# Reading a nanobody interface on a DUF2384 protein

A tryptophan sits at the very end of the target chain, offering a broad aromatic ring beside a site built from helices and loops. The target is a bacterial DUF2384 domain-containing protein, and the binder is a 113-residue nanobody. All structures and binding effects here are computed, not measured.

Target sequence: MPIAEKNRRAQVALEAFRRLAERWKLRIEDQEVLLATPRRTLYHWAERPESARPDRDKLERISYLLGILGGLAAVYGDNVRADEWLRRPNDAFGGQAPLERMLQGNVGDLAAVRAYVDRFAHVGW

Starting nanobody: QVQLVESGGGLVQPGRSLRLSCAASGYTLSLPLTAWYRQAPGKQRELVASITPRGSTNYADSVKGRFTISRDNGKNTVYLQMNSLKPEDTAVYYCNVPLEGYWGQGTQVTVSS

Predicted structure:
Amino acid sequence: MPIAEKNRRAQVALEAFRRLAERWKLRIEDQEVLLATPRRTLYHWAERPESARPDRDKLERISYLLGILGGLAAVYGDNVRADEWLRRPNDAFGGQAPLERMLQGNVGDLAAVRAYVDRFAHVGW
Amino acid sequence: QVQLVESGGGLVQPGRSLRLSCAASGYTLSLPLTAWYRQAPGKQRELVASITPRGSTNYADSVKGRFTISRDNGKNTVYLQMNSLKPEDTAVYYCNVPLEGYWGQGTQVTVSS
């Protein structure tokens, strides 16, 4: 993949993450954990998106988060219940809310929530 | 509190039809993705059919063309129309809202001569 196209995809991914963070009403502390990225860097990327160079780990994390967003939209058909699910305690995550599981900070935590949602959205067959 | 109640099961001869209903109480919004599962004696529970809020459906290969899942958003009810029933369809049928973890108690369907 050409470097210019890779950089453009990174900018699109970061913008999508910012919109997701607004929709889910994520505190900056949560955003730091979800992307494993300090707030100073997150603010810099927002102010100068053309210079943003998130690594593969950050892009993978964003991909999981967007997949969770899309899967919840398919299951619920409305944004209110889809967003509420993230904060509702869930036995599949040991009684934690799915957002609490994601905030444990490893990419595997994001993958676990994504896999759970995918099982029931369009790919649970 | 939300409860799912299945109904419409019974004893029928092969080739006949039944319609199962899954009614939700305690919901004020339309049902999210809802699925029917079945469990035959001595077997694991299996997914039979699912329907999304937009009306998209999926079916197990063993029931395609014979079973139809549908929904009535006005009544918060999901239906499973089971045509051309066979003895191998004998099972307890459960409705479920997977991401909410809600299960009904099940309704028995027995297909026998």

Numbering runs sequentially along each chain, without an antibody scheme. Every substitution is in the nanobody, and each mutant is made from and compared with the baseline, the best design so far.

## 1. L31I

L31, in CDR1, only grazes the target's R81. The isoleucine mutant is predicted to bind more tightly and becomes the baseline. I31 has no steady target contact, but the binder's L33 and L47 now pack against the target's V123. The benefit is probably indirect, perhaps because branching near the backbone adjusts the loop's shape.

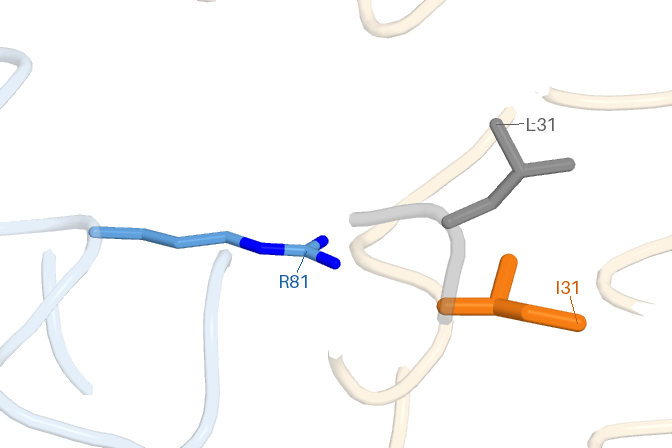
L31I near the target's R81, with the old side chain gray, the new one orange and target residues blue. Here and below, any dashes link polar atoms that lie close in one sampled model; the text follows the consensus of the predictions, so the two can differ.

## 2. P32L

P32 in CDR1 rests against the target's V75 and Y76. With leucine, predicted binding is much weaker, and no reliable bound arrangement emerges. Proline's compact ring restricts the backbone, a constraint this loop may need.

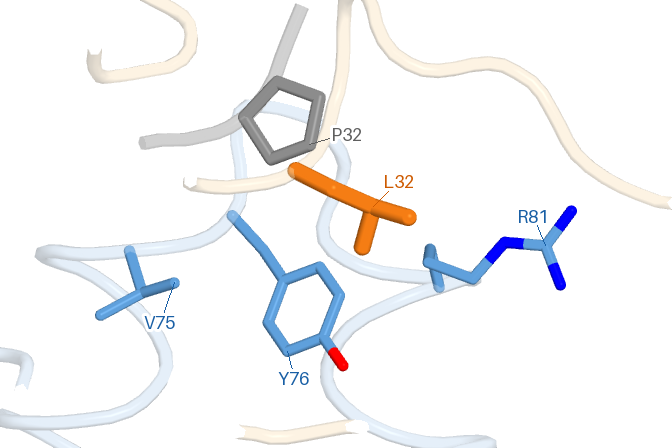
P32L with the target's V75, Y76 and R81.

## 3. L33P

L33 in CDR1 makes a backbone-to-backbone hydrogen bond with the target's V75 and packs against V75, A121 and V123. This mutant is predicted to bind far more weakly, and the model cannot place it with confidence. Proline lacks an amide hydrogen and limits backbone angles, either of which could disrupt the pairing.

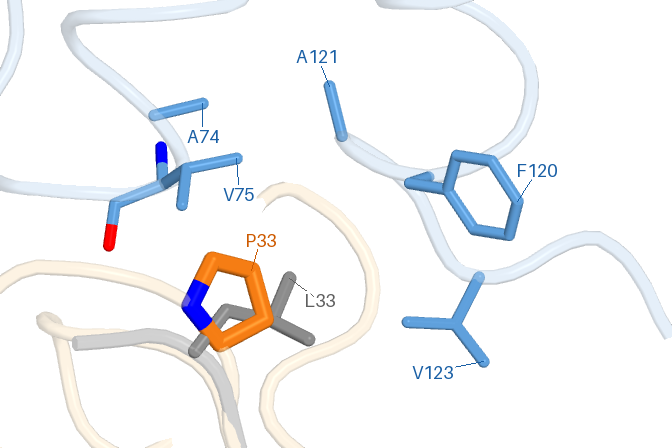
L33P laid onto the baseline's pose, with the target's A74, V75, F120, A121 and V123.

## 4. L29G

L29 in CDR1 lies against the target's R81. Predicted binding is stronger with glycine, which is carried forward. G29 merely brushes the target's N79, but the binder's S30 switches its backbone hydrogen bond from R81 to N79, and T28 also bonds to N79 through its backbone. The binder's E100 gains a salt bridge with R81. Removing the side chain plausibly lets the loop settle into this polar network.

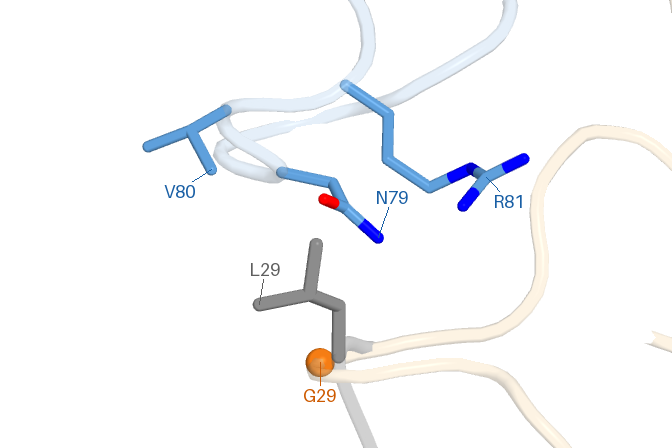
L29G with the target's N79, V80 and R81.

## 5. R54K

R54 in CDR2 makes only glancing contact with the target's A73. Lysine leaves predicted binding about the same, and arginine stays. K54 has no steady partner, so little appears to be at stake here.

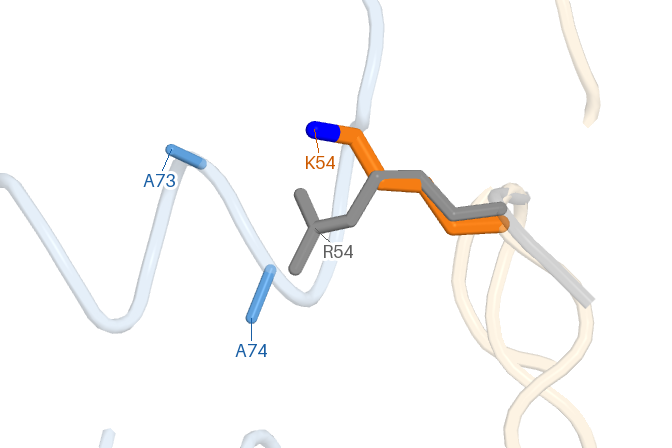
R54K with the target's A73 and A74.

## 6. L33F

In the current baseline, L33 packs against the target's V75 and pairs with its backbone. The phenylalanine mutant is predicted to bind much more weakly. F33 keeps both interactions, and the binder's L99 gains a backbone hydrogen bond to the target's W85, but the binder's P53 loses contact with V75. The larger ring may shift neighboring loops, though the contacts hardly explain so large a loss.

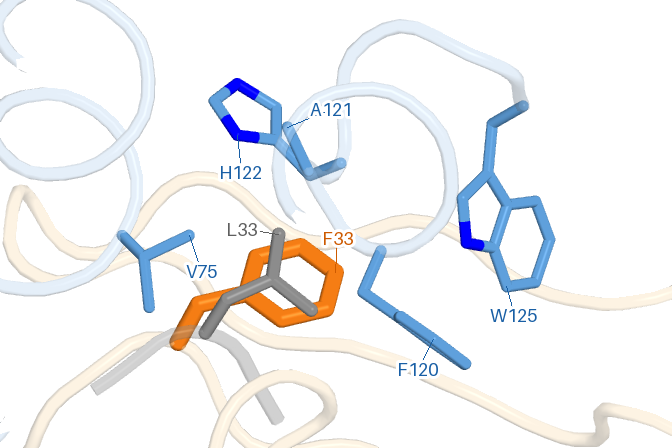
L33F with the target's V75, F120, A121, H122 and W125.

## 7. P98Y

P98 in CDR3 packs against the target's F120. Tyrosine makes predicted binding far weaker, leaving no dependable model of the complex. An aromatic partner for phenylalanine sounds reasonable, but proline's small size and fixed backbone probably matter more.

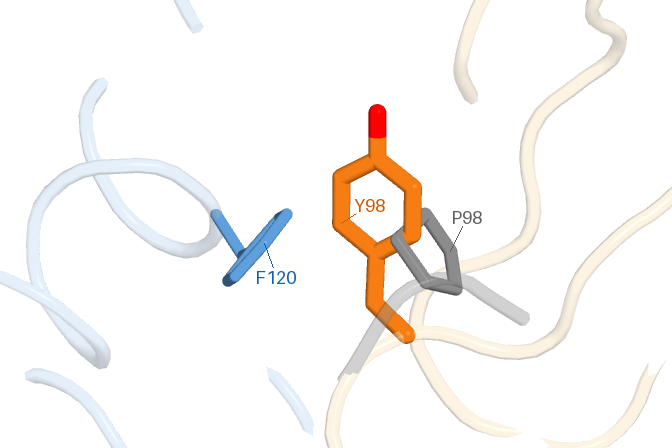
P98Y with the target's F120.

## 8. P32A

Alanine replaces the CDR1 proline that contacts the target's V75 and Y76. Predicted binding is much weaker. A32 still touches both residues, yet the binder's T28 and S30 lose their backbone hydrogen bonds to the target's N79. Since both larger and smaller replacements fare badly, proline likely organizes the loop.

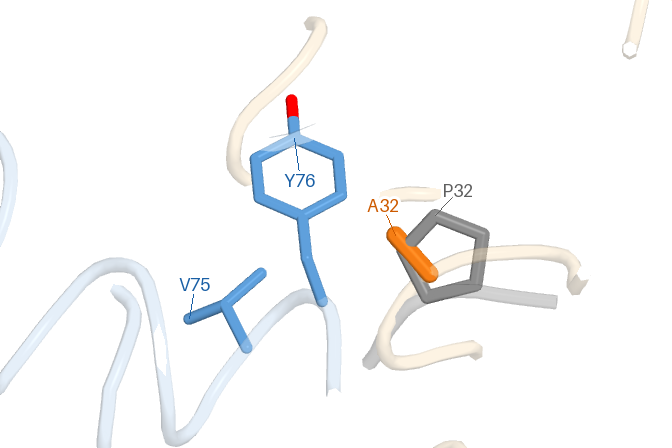
P32A with the target's V75 and Y76.

## 9. E100D

E100 in CDR3 packs against and hydrogen-bonds to the target's Y76, and forms salt bridges with R81 and R88. The aspartate mutant is predicted to bind far more weakly. D100 retains all these interactions, while the binder's P32 loses the target's V75. A side chain one carbon shorter may reach its partners only by pulling the interface out of position.

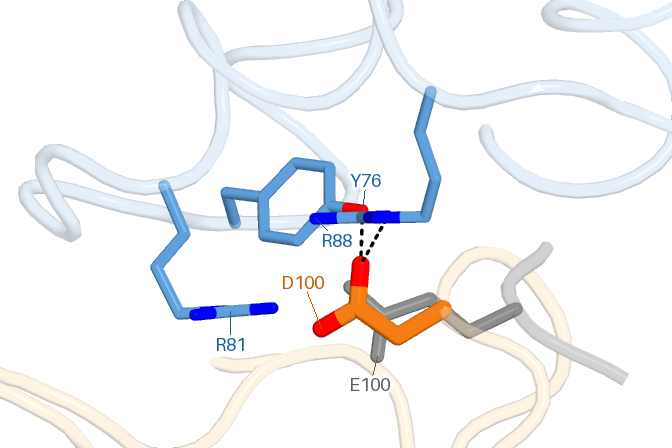
E100D with the target's Y76, R81 and R88.

## 10. P53G

P53 in CDR2 covers the target's V75, Y76 and G77. With glycine, predicted binding is much weaker and the binder's placement becomes uncertain. The substitution removes a nonpolar surface and loosens the backbone, and both effects may contribute.

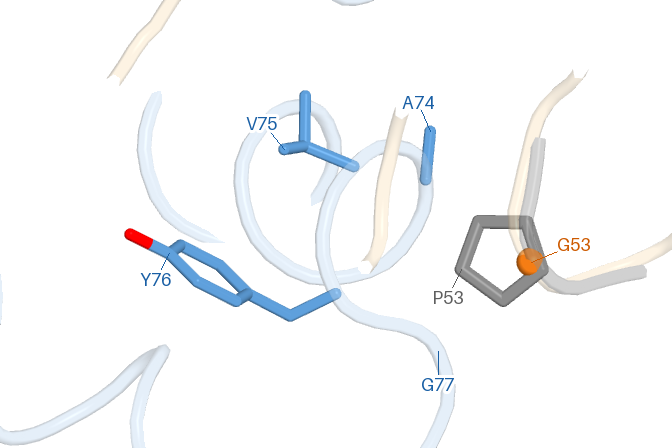
P53G laid onto the baseline's pose, with the target's A74, V75, Y76 and G77.

## 11. Y59R

Y59 in CDR2 only skims the target's W125. The arginine mutant is predicted to bind more tightly and becomes the new baseline. R59 touches W125 just as lightly, while the binder's R54 gains a salt bridge with the target's D78. Any effect seems indirect, and these contacts do not establish its cause.

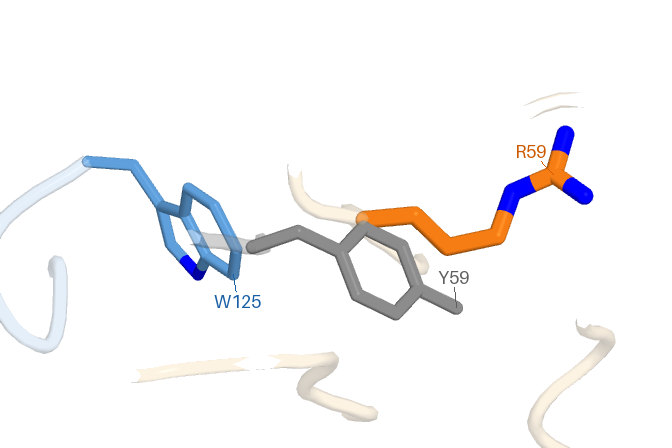
Y59R with the target's W125.

## 12. P98D

Aspartate replaces the CDR3 proline lying against the target's F120. Predicted binding is far weaker, and no convincing complex forms in the model. A charge suits this nonpolar surface poorly, but the similar result with tyrosine suggests that losing proline is itself costly.

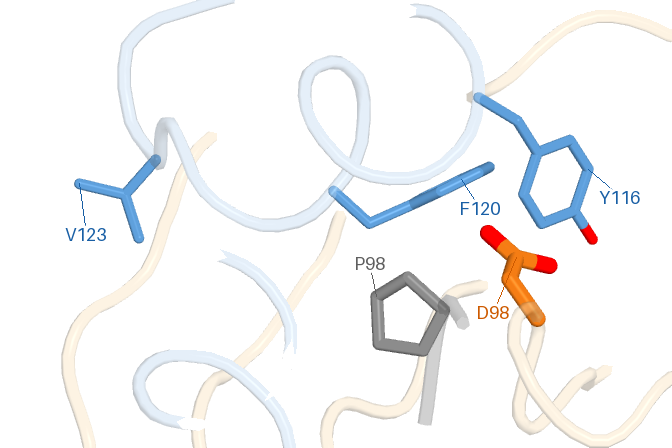
P98D with the target's Y116, F120 and V123.

## 13. G26I

G26 in CDR1 has no steady contact with the target. The isoleucine mutant is predicted to bind much more weakly. I26 also makes no steady contact, but the binder's S30, P32 and R54 lose their respective interactions with the target's N79, V75 and D78. Glycine may permit a backbone turn that isoleucine resists.

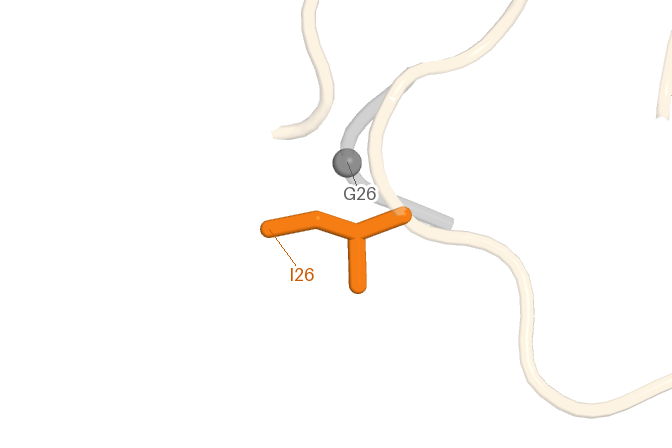
Close-up of G26I, with no target residue near enough to be drawn.

## 14. L99A

L99 in CDR3 sits among the target's V75, Y76, W85, Y116 and F120. Predicted binding is essentially unchanged with alanine, and the baseline keeps leucine. A99 reaches only Y76 and F120, and the binder's R54 loses its salt bridge to the target's D78. Filling this hydrophobic pocket apparently matters less than leucine's extensive packing suggests.

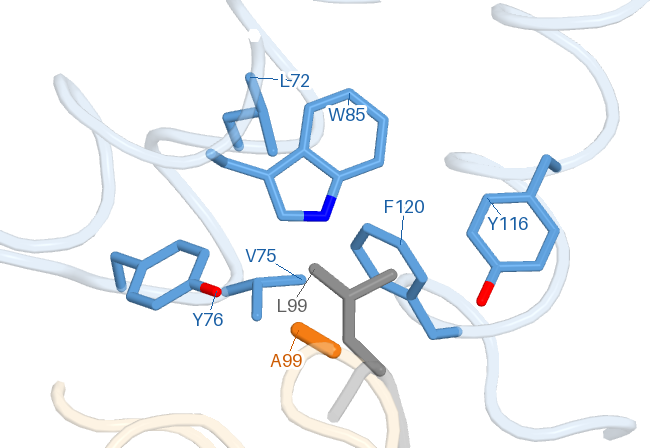
L99A with the target's L72, V75, Y76, W85, Y116 and F120.

## 15. S50M

S50 in CDR2 hydrogen-bonds to the target's W125 and packs against it. Methionine makes predicted binding much weaker. M50 contacts W125 and V123 but lacks the hydrogen bond. The binder's S30, P32 and L33 also lose their respective interactions with the target's N79, V75 and V123. Extra bulk probably displaces the binder.

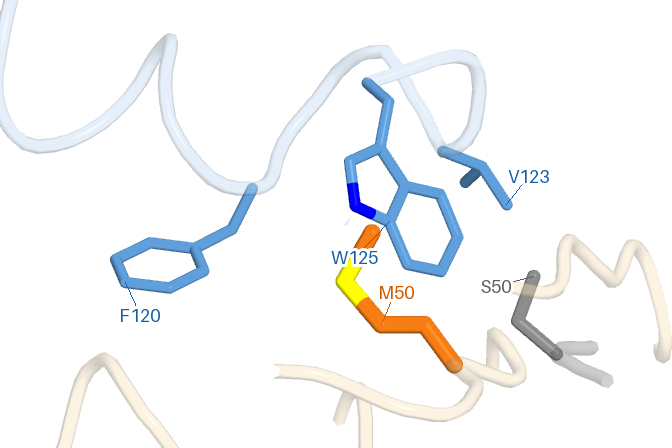
S50M with the target's F120, V123 and W125.

## 16. Y27D

Y27 in CDR1 packs against the target's R81. The aspartate mutant is predicted to bind far more weakly. D27 forms a salt bridge with R81, which the binder's V2 now touches too. However, the binder's S30 loses its bond to the target's N79, P32 leaves V75, and S50 stops packing against W125. The aromatic ring may support the loop in a way that a charge pair cannot.

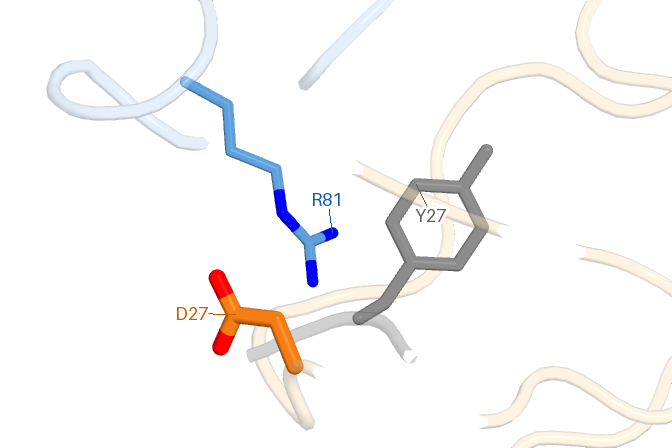
Y27D with the target's R81.

## 17. R54L

R54 in CDR2 now forms a salt bridge with the target's D78. Leucine produces no clear change in predicted binding and is not adopted. L54 has no steady target contact, suggesting that the bridge contributes little and is unlikely to explain the gain from Y59R.

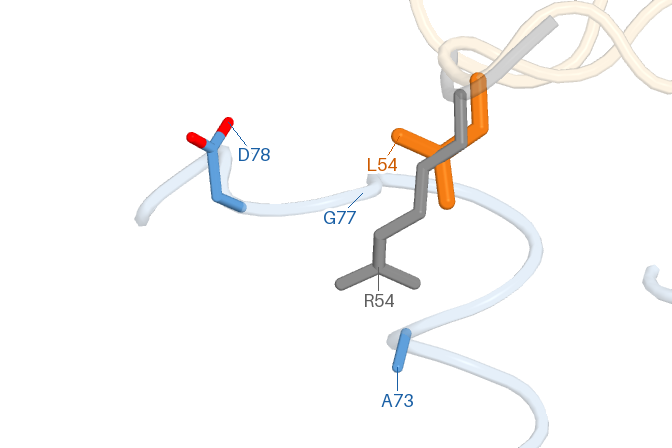
R54L with the target's A73, G77 and D78.

## 18. S50N

Asparagine replaces the CDR2 serine that hydrogen-bonds to and packs against the target's W125. This mutant is predicted to bind more weakly. N50 only grazes the target's H122 and W125. The binder's N58 gains a hydrogen bond to the target's V123 backbone, but L33 and L47 lose their packing on V123, and R54 its bridge to D78. Polarity alone seems insufficient: as with methionine, a larger residue fails to reproduce serine's fit.

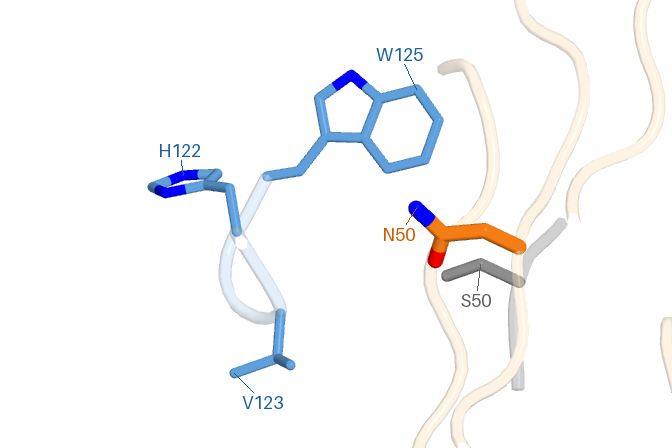
S50N with the target's H122, V123 and W125.

## 19. L99V

Valine replaces the CDR3 leucine contacting the target's V75, Y76, W85, Y116 and F120. Predicted binding is weaker. V99 keeps V75, Y76 and F120. The binder's S30 and Y102 gain hydrogen bonds to the target's D78 and R81 respectively, while R54 loses its salt bridge. Because alanine is tolerated, lost volume is an unlikely explanation; valine's branching near the backbone may be the problem.

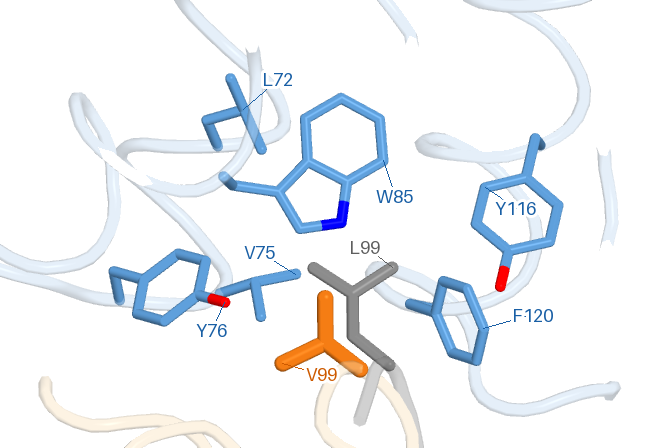
L99V with the target's L72, V75, Y76, W85, Y116 and F120.

## What the target asks of a binder

The best design is the baseline from mutant 11, L29G+L31I+Y59R. It is predicted to bind far more tightly than the starting nanobody, with moderate confidence in the modelled interface.

Final nanobody: QVQLVESGGGLVQPGRSLRLSCAASGYTGSIPLTAWYRQAPGKQRELVASITPRGSTNRADSVKGRFTISRDNGKNTVYLQMNSLKPEDTAVYYCNVPLEGYWGQGTQVTVSS

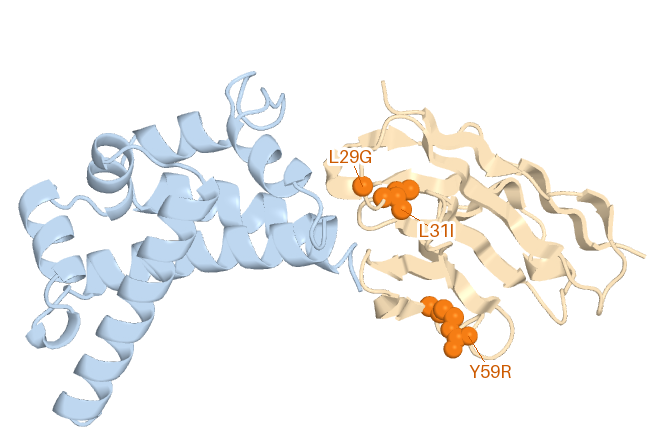
The final complex, with the target pale blue, the binder pale orange and side chains that differ from the start as orange spheres.

The predictions favor compact, rigid packing on the target's V75, Y76 and F120, supplied by the binder's P32, P53 and P98, with L33 pairing with the V75 backbone. They favor a full-length glutamate at binder position 100 for the target's Y76, R81 and R88, aromatic Y27 against R81, and small, polar S50 against W125.

In the binder, G26, G29 and I31 appear to help through loop shape, with the T28 and S30 backbones meeting the target's N79. R59 is favored for unclear reasons. Position 54 tolerates lysine or leucine, and position 99 accepts leucine or alanine better than valine.

The predictions argue against replacing the interface prolines, enlarging binder positions 26, 33 or 50, shortening E100, or trading Y27's ring for a salt bridge.